Nanobody substitutions against a cobalt transporter from Lachnospiraceae

Target, cobalt transporter: MHLVHDENGNLIVHGDHNHEDHHDHTHHHEPKDENLAVLTYMLQHNEHHATELVQMAEKLEKEGFSDTAAEIREGVENFHKANAHLKKALEALNK

Starting nanobody, numbered sequentially along the chain: QVQLVESGGGLVQAEGSLRLSCLVSGDVGSIYILGWYRQAPGKQREFVARISDEDTIAYADSVRGRFTISKDNSKKTLYLQMGSLQPEDTAVYYCRLISGKIYWGQGTQVTVSS

Modelled complex:
């Protein structure tokens, strides 16, 4: 039984469809594993968003919307800063 | 689709060494945690070692100093070098990946004879 996100970012329990074979008494369940899964998911998702925003800024620059593109690029920089903090949290939790 | 395949298990005498491999196939992404777990007969599966994409490593107390976890990114392979093996290390060893989801391999048997 795993805690995962679906295509839309919703948090779901993987394999929960068939039954709770690993109730609260699962023997290999570590308390931090679900948080590690969520953090890795969120970081990967945020990296994809940052990439999409870069592509949008490039397109807008070519279309003559340079001020708008510049604001989006500043947003991407803030995404990277936030992700750096989340990555530190992931590494600390993984210790 | 992500798949994990362990290899390198076998029969070894006490104080011997083995190196386990786990081949990771599929799109894992850039942020992940790889690890080794083991399960002896009649016991719960237990943590052995883990390593992150940034090479942060942790070991269970029972193996610290005897086992070494490592990875080779170009070969997409996780390793566990096991030294000073004892009969209590006898177990099925499983590779695990956390990357948005938790993935398990099928396991490889390690048997340490006295």
């Amino acid at each position: 039984m795993h805690l995962v996100h679906d295509e839309n970012g919703n948090l779901i329990v993987h394999g929960d469809h068939n039954h709770e074979d690993h109730h609260d008494h699962t023997h290999h369940h570590e308390p931090k594993d679900e948080n590690l899964a969520v953090l890795t998911y969120m970081l990967q998702h945020n990296e994809h968003h940052a990439t999409e925003l870069v592509q949008m800024a490039e397109k807008l620059e070519k279309e003559g919307f340079s001020d708008t593109a510049a604001e989006i690029r500043e947003g991407v920089e803030n995404f990277h800063k936030a992700n750096a903090h989340l990555k530190k949290a992931l590494e600390a939790l993984n210790k | 689709q992500v798949q994990l395949v362990e290899s390198g298990g076998g029969l070894v005498q006490a104080e011997g060494s083995l190196r386990l491999s786990c081949l990771v196939s599929g799109d894992v992404g850039s942020i992940y945690i790889l690890g080794w777990y083991r399960q002896a007969p009649g016991k719960q599966r237990e943590f052995v070692a883990r390593i992150s994409d940034e090479d942060t490593i942790a070991y269970a107390d029972s193996v610290r100093g005897r086992f070494t976890i490592s990875k080779d990114n170009s070969k997409k392979t996780l390793y566990l070098q096991m030294g000073s093996l004892q009969p209590e290390d006898t177990a099925v060893y499983y590779c695990r990946l956390i990357s948005g989801k938790i993935y398990w391999g099928q396991g490889t048997q390690v048997t340490v004879s006295s």

Every structure and every verdict on binding below was computed by structure prediction; none was measured at the bench.

1. The first mutant carried I98F, in the third complementarity-determining region (CDR3) of the nanobody. In the starting design, the incumbent here, Ile98 packed against Asp33, Leu36 and Ala37 on a target helix. Introducing I98F into the binder lowered its predicted affinity for the target, so Ile98 stayed. The model gave no reliable placement for Phe98, and its contacts can't be read. Phenylalanine is as greasy as isoleucine but larger, so the space beside Leu36 and Ala37 may have been too tight for it.

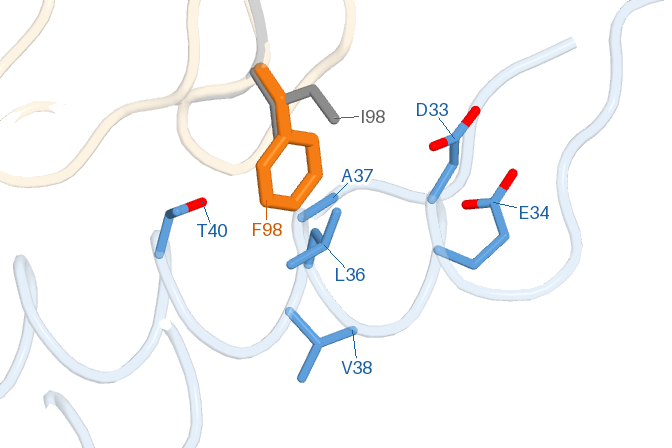
I98F, with the old side chain in gray, the new one in orange and target residues including Asp33, Leu36 and Ala37 in blue. Throughout, dashed lines are the polar contacts of just the one model drawn; the description keeps to bonds found in a majority of the models.

2. The next mutant carried I31Y, in CDR1. Ile31 packed on the target's Thr40 and Leu43, and its backbone hydrogen-bonded to Gln44. Re: I31Y on this binder, the modelled complex bound the target more tightly than the incumbent, and Tyr31 was carried forward. Tyr31 kept the old contacts and also packed on Gln44, Glu47 and Lys87, while the neighboring Ser30 lost its hydrogen bond to Glu47. The likely reason is size: the larger aromatic side chain covered more of the target than isoleucine had.

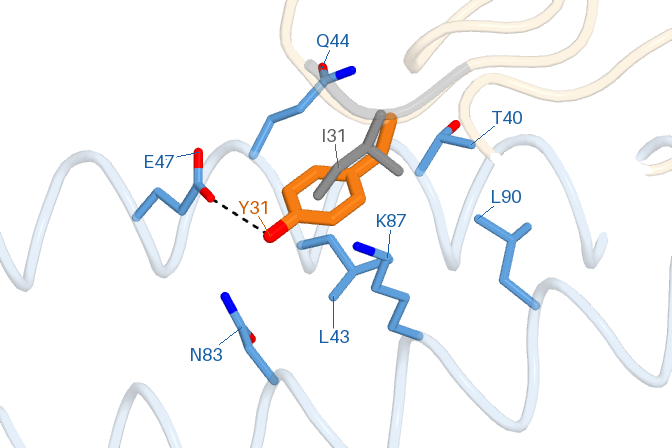
I31Y, shown with target residues including Thr40, Leu43, Gln44, Glu47 and Lys87.

3. This mutant combined two substitutions, Y31H in CDR1 and I102L in CDR3. Tyr31 had the contacts just described, while Ile102 only grazed the target's Asp33. For the Y31H and I102L variant, we'd expect binding to be about on par with the incumbent's, and neither substitution was kept. His31 still packed on Leu43, Gln44, Glu47 and Lys87, and it gained hydrogen bonds to Glu47 and Lys87. Leu102 packed on Asp33. Elsewhere, the binder's Glu54 lost its salt bridge with Lys87. Gains and losses may have roughly cancelled, but with two substitutions made together, the effect of each is unknown.

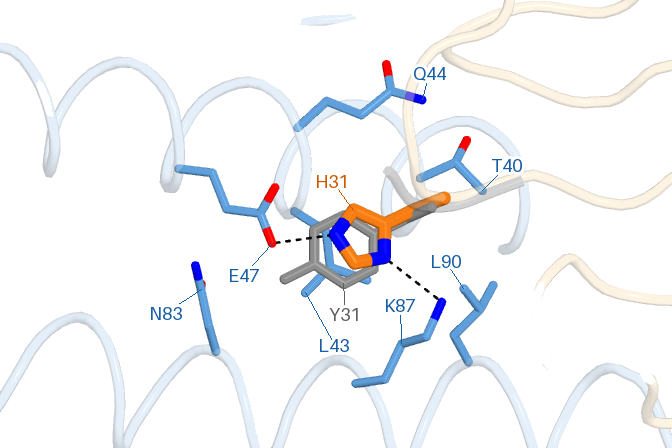
Y31H, from the mutant that also carried I102L, shown with target residues including Leu43, Gln44, Glu47 and Lys87.

4. Position 98 came up again, this time as I98T. Ile98 was still packed against Asp33, Leu36 and Ala37 of the target. Change: I98T. Predicted effect on the binder's hold on the target: looser than the incumbent's, so Ile98 remained. As with phenylalanine, the model did not place the new side chain with any certainty. Threonine is smaller and more polar than isoleucine, which probably suited the greasy surface of Leu36 and Ala37 less well.

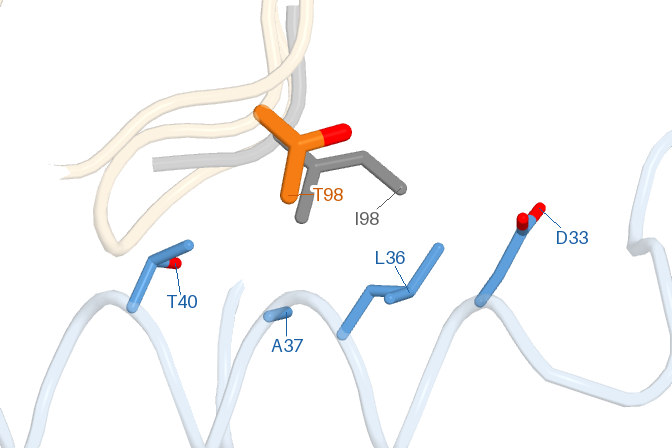
I98T, shown with Asp33, Leu36, Ala37 and Thr40 of the target.

5. Two residues further along CDR3, G100V replaced a glycine whose backbone hydrogen-bonded to the target's Thr40. Introducing G100V into the binder greatly lowered its predicted affinity for the target relative to the incumbent, and Gly100 was retained. No trustworthy position emerged for Val100, so the fate of the hydrogen bond is unclear. Glycine has no side chain, and the bulk that valine added may not have fitted where the loop runs close to the helix.

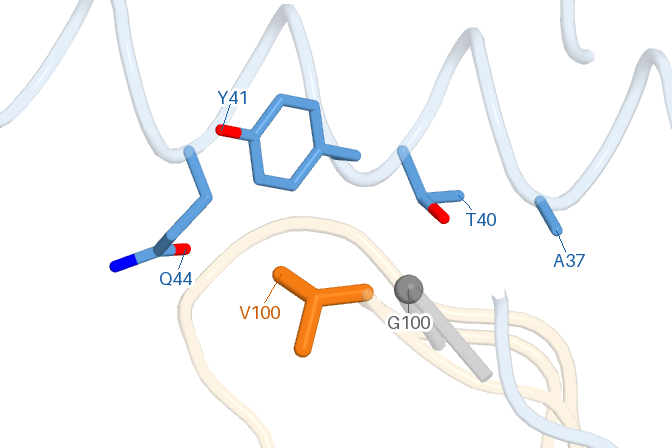
G100V, shown with Ala37, Thr40, Tyr41 and Gln44 of the target.

6. Another paired mutant joined E54S in CDR2 to S99N in CDR3. Glu54 formed a salt bridge with the target's Lys87 and also packed on Lys87 and Glu91; Ser99 hydrogen-bonded to Gln44. Re: E54S with S99N on this binder, the modelled complex held the target more tightly than the incumbent, and both substitutions were carried forward. Ser54 kept a hydrogen bond to Lys87, while Asn99 made only marginal contact with Thr40. Tyr37 and Phe47, in the binder's framework, newly packed on the target's Glu30. Removing a negative charge from beside Glu91 may have helped, but the two changes were never separated, so neither can take the credit.

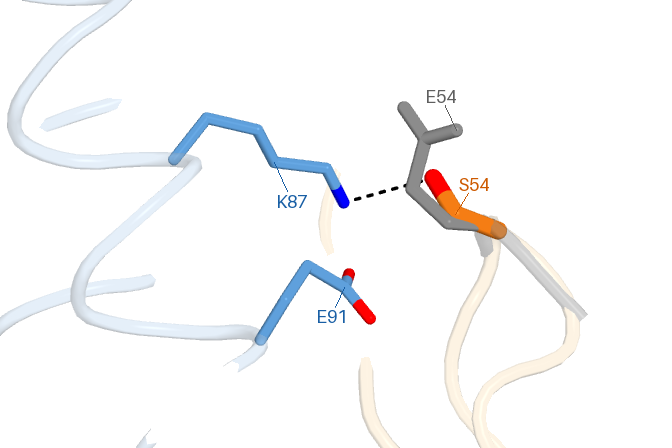
E54S, from the mutant that also carried S99N, shown with Lys87 and Glu91 of the target.

7. The substitution I102F returned to the far end of CDR3, where Ile102 now packed on the target's Leu11. For the I102F variant, we'd expect binding to be stronger than the incumbent's, and Phe102 was carried forward. The new side chain packed on Gly9, His29, Asp33 and Ala37, a wider set of neighbors than isoleucine had reached. Nearby, the binder's Tyr37 exchanged a hydrogen bond to Glu30 for one to Asp33. The larger aromatic ring probably filled this area better.

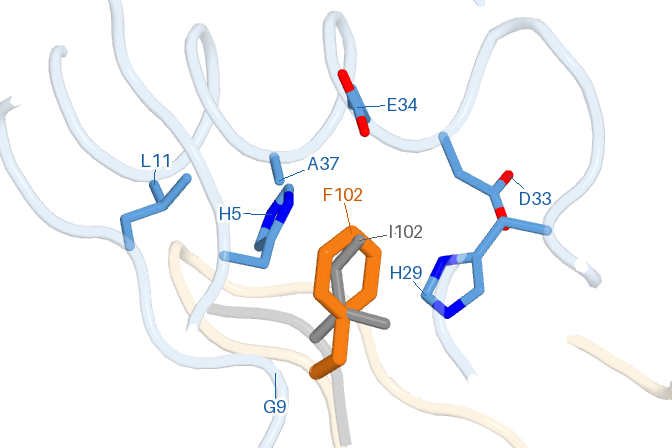
I102F, shown with target residues including Gly9, Leu11, His29, Asp33 and Ala37.

8. In CDR2, T56R replaced a threonine that hydrogen-bonded to the target's Glu91, packed on Lys95 and made a backbone hydrogen bond to Asn94. Change: T56R. Predicted effect on the binder's hold on the target: much looser than the incumbent's, so Thr56 stayed. Arg56 hydrogen-bonded to the backbone of Glu91 and packed on Glu91 and Asn94, but contact with Lys95 was gone. Elsewhere, Tyr31 lost its hydrogen bond to Glu47, and Arg50 lost one to the backbone of Asn94. Arginine and Lys95 are both positively charged, so repulsion may have contributed.

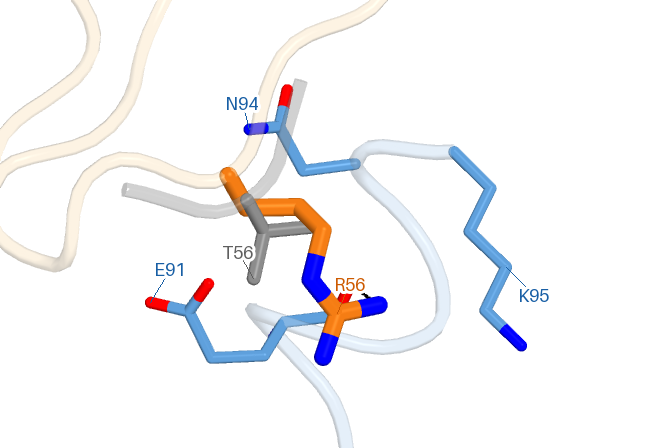
T56R, shown with Glu91, Asn94 and Lys95 of the target.

9. Two CDR2 substitutions were then made together, R50H and I57M. Arg50 hydrogen-bonded to both the side chain and the backbone of the target's Asn94, packed on that residue and formed a salt bridge with Glu30, although it also sat near the like-charged Lys32. Ile57 scarcely met Asn94. Introducing R50H and I57M into the binder greatly lowered its predicted affinity for the target compared with the incumbent, and neither was kept. Neither new side chain was placed reliably. Histidine is shorter than arginine and may have been unable to replace its contacts, but this mutant alone can't separate the two changes.

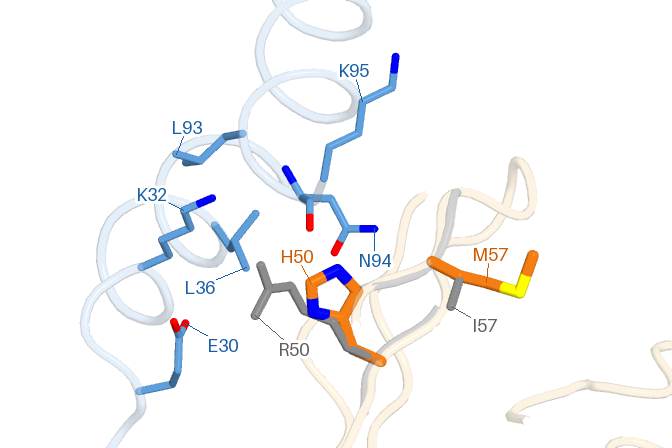
R50H and I57M, laid onto the earlier design's pose, with target residues including Glu30, Lys32 and Asn94.

10. The substitution Y31V revisited CDR1. Tyr31 packed on the target's Leu43, Gln44 and Lys87, hydrogen-bonded to Glu47 and made a backbone hydrogen bond to Gln44. Re: Y31V on this binder, the modelled complex bound the target more loosely than the incumbent, so Tyr31 stayed. Val31 packed on Thr40 and Leu43 and kept the backbone hydrogen bond, but no longer reached Lys87 or Glu47. Ser30 took up a hydrogen bond to Glu47, apparently without making up the difference. Valine is small and has no polar group, a likely handicap beside these two charged residues.

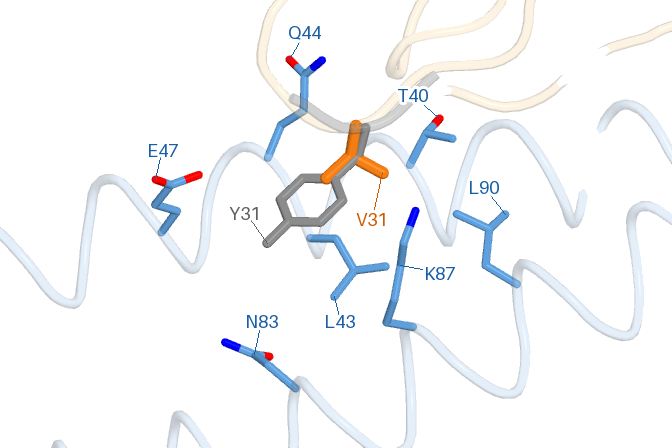
Y31V, shown with target residues including Thr40, Leu43, Gln44, Glu47 and Lys87.

11. In CDR3, R96K exchanged one positively charged residue for another. Arg96 formed a salt bridge with the target's Asp33 and a hydrogen bond to His29. For the R96K variant, we'd expect binding to be stronger than the incumbent's, and Lys96 was carried forward. Lysine kept the salt bridge but lost the hydrogen bond to His29. Among other shifts, Phe102 no longer packed on Gly9. The preserved charge explains why lysine could be tolerated, but the contacts don't show why it should be better.

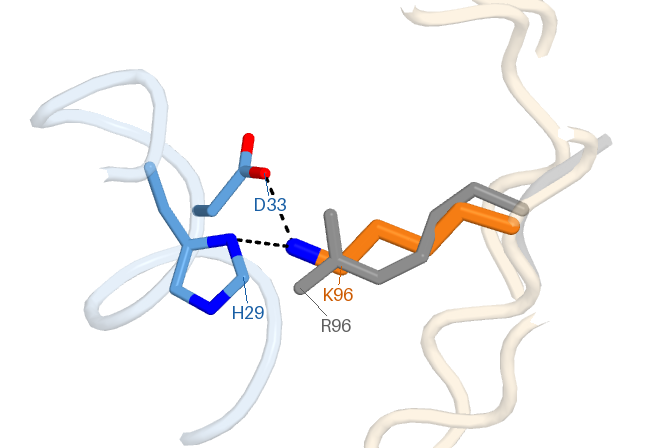
R96K, shown with His29 and Asp33 of the target.

12. The substitution Y31L put another greasy residue in CDR1. Tyr31 now packed on the target's Leu43, Gln44, Glu47 and Lys87 and hydrogen-bonded to Glu47. Change: Y31L. Predicted effect on the binder's hold on the target: much looser than the incumbent's, so Tyr31 was retained. Leu31 still packed on Leu43, Gln44 and Lys87 but lost Glu47 altogether. Leucine can't form tyrosine's side-chain hydrogen bond, which probably counted against it, though the contacts don't account for so large a drop.

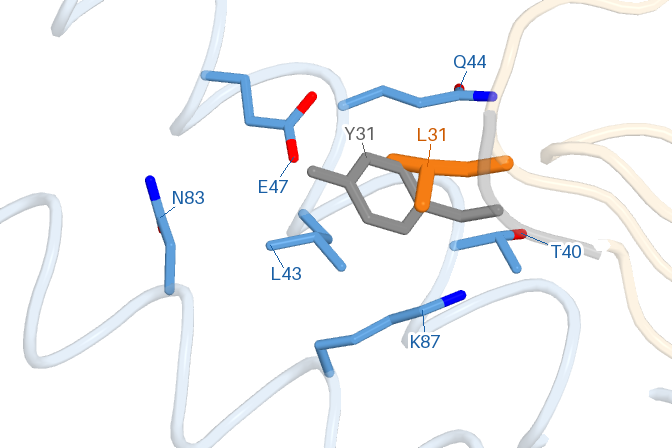
Y31L, shown with target residues including Leu43, Gln44, Glu47 and Lys87.

13. With Y31I, the residue found at this position in the starting design came back, now among different neighbors. Tyr31 had the same contacts as in the previous comparison. Introducing Y31I into the binder lowered its predicted affinity for the target relative to the incumbent, and Tyr31 stayed. Ile31 packed on Thr40, Leu43 and Glu47, and its backbone hydrogen-bonded to Gln44, but contact with Lys87 disappeared. Ser30 picked up a hydrogen bond to Glu47. Again, the missing polar group and smaller side chain are the likely reasons.

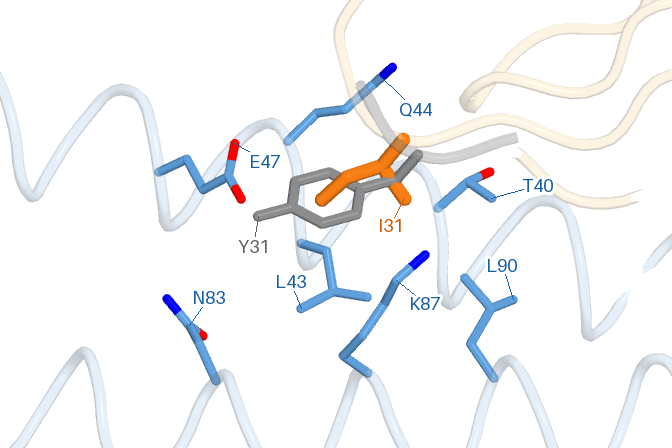
Y31I, shown with target residues including Thr40, Leu43, Gln44, Glu47 and Lys87.

14. The substitution R50N tested the CDR2 arginine by itself. Arg50 hydrogen-bonded to the side chain and backbone of the target's Asn94 and packed on it, still with Lys32 close by. Re: R50N on this binder, the modelled complex bound the target far more loosely than the incumbent, and Arg50 was kept. The model offered no dependable placement for Asn50. Asparagine can hydrogen-bond, but it is shorter and uncharged, so it probably could not stand in for arginine here.

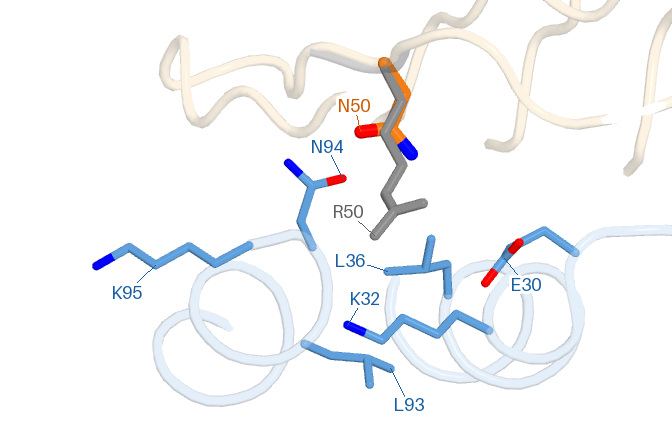
R50N, laid onto the earlier design's pose, with target residues including Lys32, Leu36 and Asn94.

15. In CDR3, F102L replaced the phenylalanine that packed on the target's Asp33 and Ala37. For the F102L variant, we'd expect binding to be weaker than the incumbent's, so Phe102 stayed. Leu102 made only slight contact with His28 and Ala37, and Tyr31 stopped packing on Glu47. Leucine is greasy but smaller than phenylalanine and lacks its ring, which probably left this part of the target less well covered.

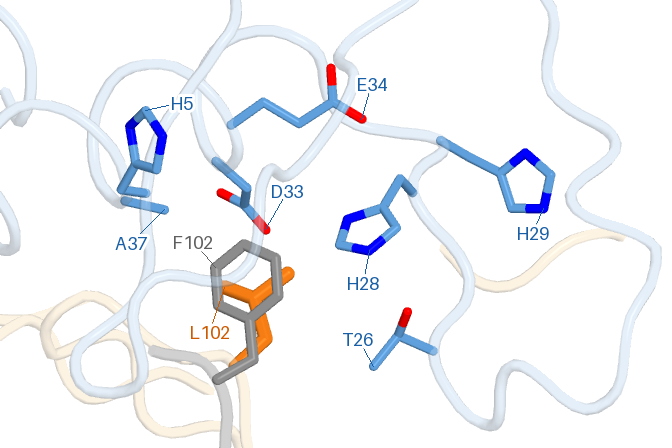
F102L, shown with target residues including His28, His29, Asp33 and Ala37.

16. The substitution F102G removed the side chain at the same position, where Phe102 packed on Asp33 and Ala37 of the target. Change: F102G. Predicted effect on the binder's hold on the target: looser than the incumbent's, so Phe102 was retained. Gly102 made no lasting contact with the target, and Tyr31 again lost its packing on Glu47. The simplest inference is that the lost bulk mattered.

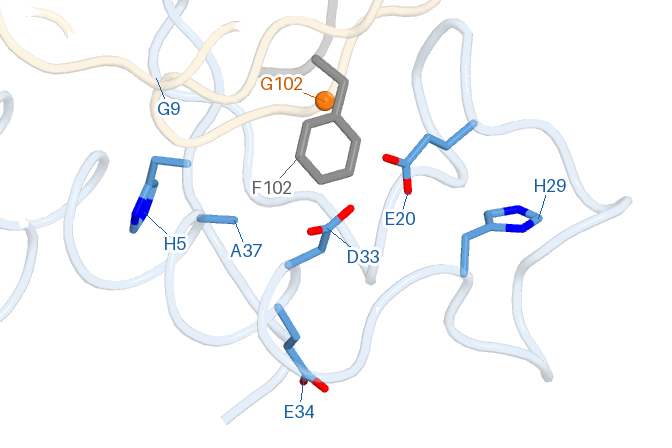
F102G, shown with target residues including Gly9, His29, Asp33 and Ala37.

The best design overall was therefore the incumbent set by R96K, which differed from the start by I31Y, E54S, S99N, I102F and R96K. It was predicted to bind far better than the starting nanobody, with moderate confidence in its interface.

Final nanobody: QVQLVESGGGLVQAEGSLRLSCLVSGDVGSYYILGWYRQAPGKQREFVARISDSDTIAYADSVRGRFTISKDNSKKTLYLQMGSLQPEDTAVYYCKLINGKFYWGQGTQVTVSS

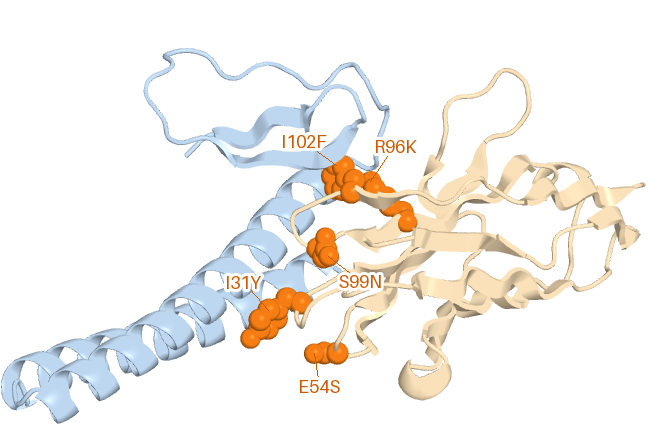
The whole final complex, with the target in pale blue, the binder in pale orange and the side chains that differ from the start as orange spheres.

What this target wants from a binder, as far as the predictions show, is a few well-matched side chains along its helices. At binder position 31, they favor a large aromatic residue that can also hydrogen-bond, facing Leu43, Gln44, Glu47 and Lys87. Tyrosine outranked valine, leucine and isoleucine there; histidine held level, but only alongside I102L. At position 102, they favor phenylalanine against Asp33 and Ala37, with leucine and glycine both weaker in its place.

Position 98 favors isoleucine beside Leu36 and Ala37, since both a larger aromatic and a smaller polar residue were predicted to do worse. Position 50 favors arginine for its contacts with Asn94: asparagine alone was costly, and histidine failed in company with I57M. At position 96, a positive charge opposite Asp33 was kept throughout, with lysine preferred over arginine for reasons the contacts leave open. Serine at 54 and asparagine at 99 are favored only as a pair.

The predictions also advise against bulk at Gly100, near Thr40, and against arginine at Thr56, near Lys95. Ile33, Ser52 and Asp53 touch the target in the final model too, but they were never varied, so their importance remains untested.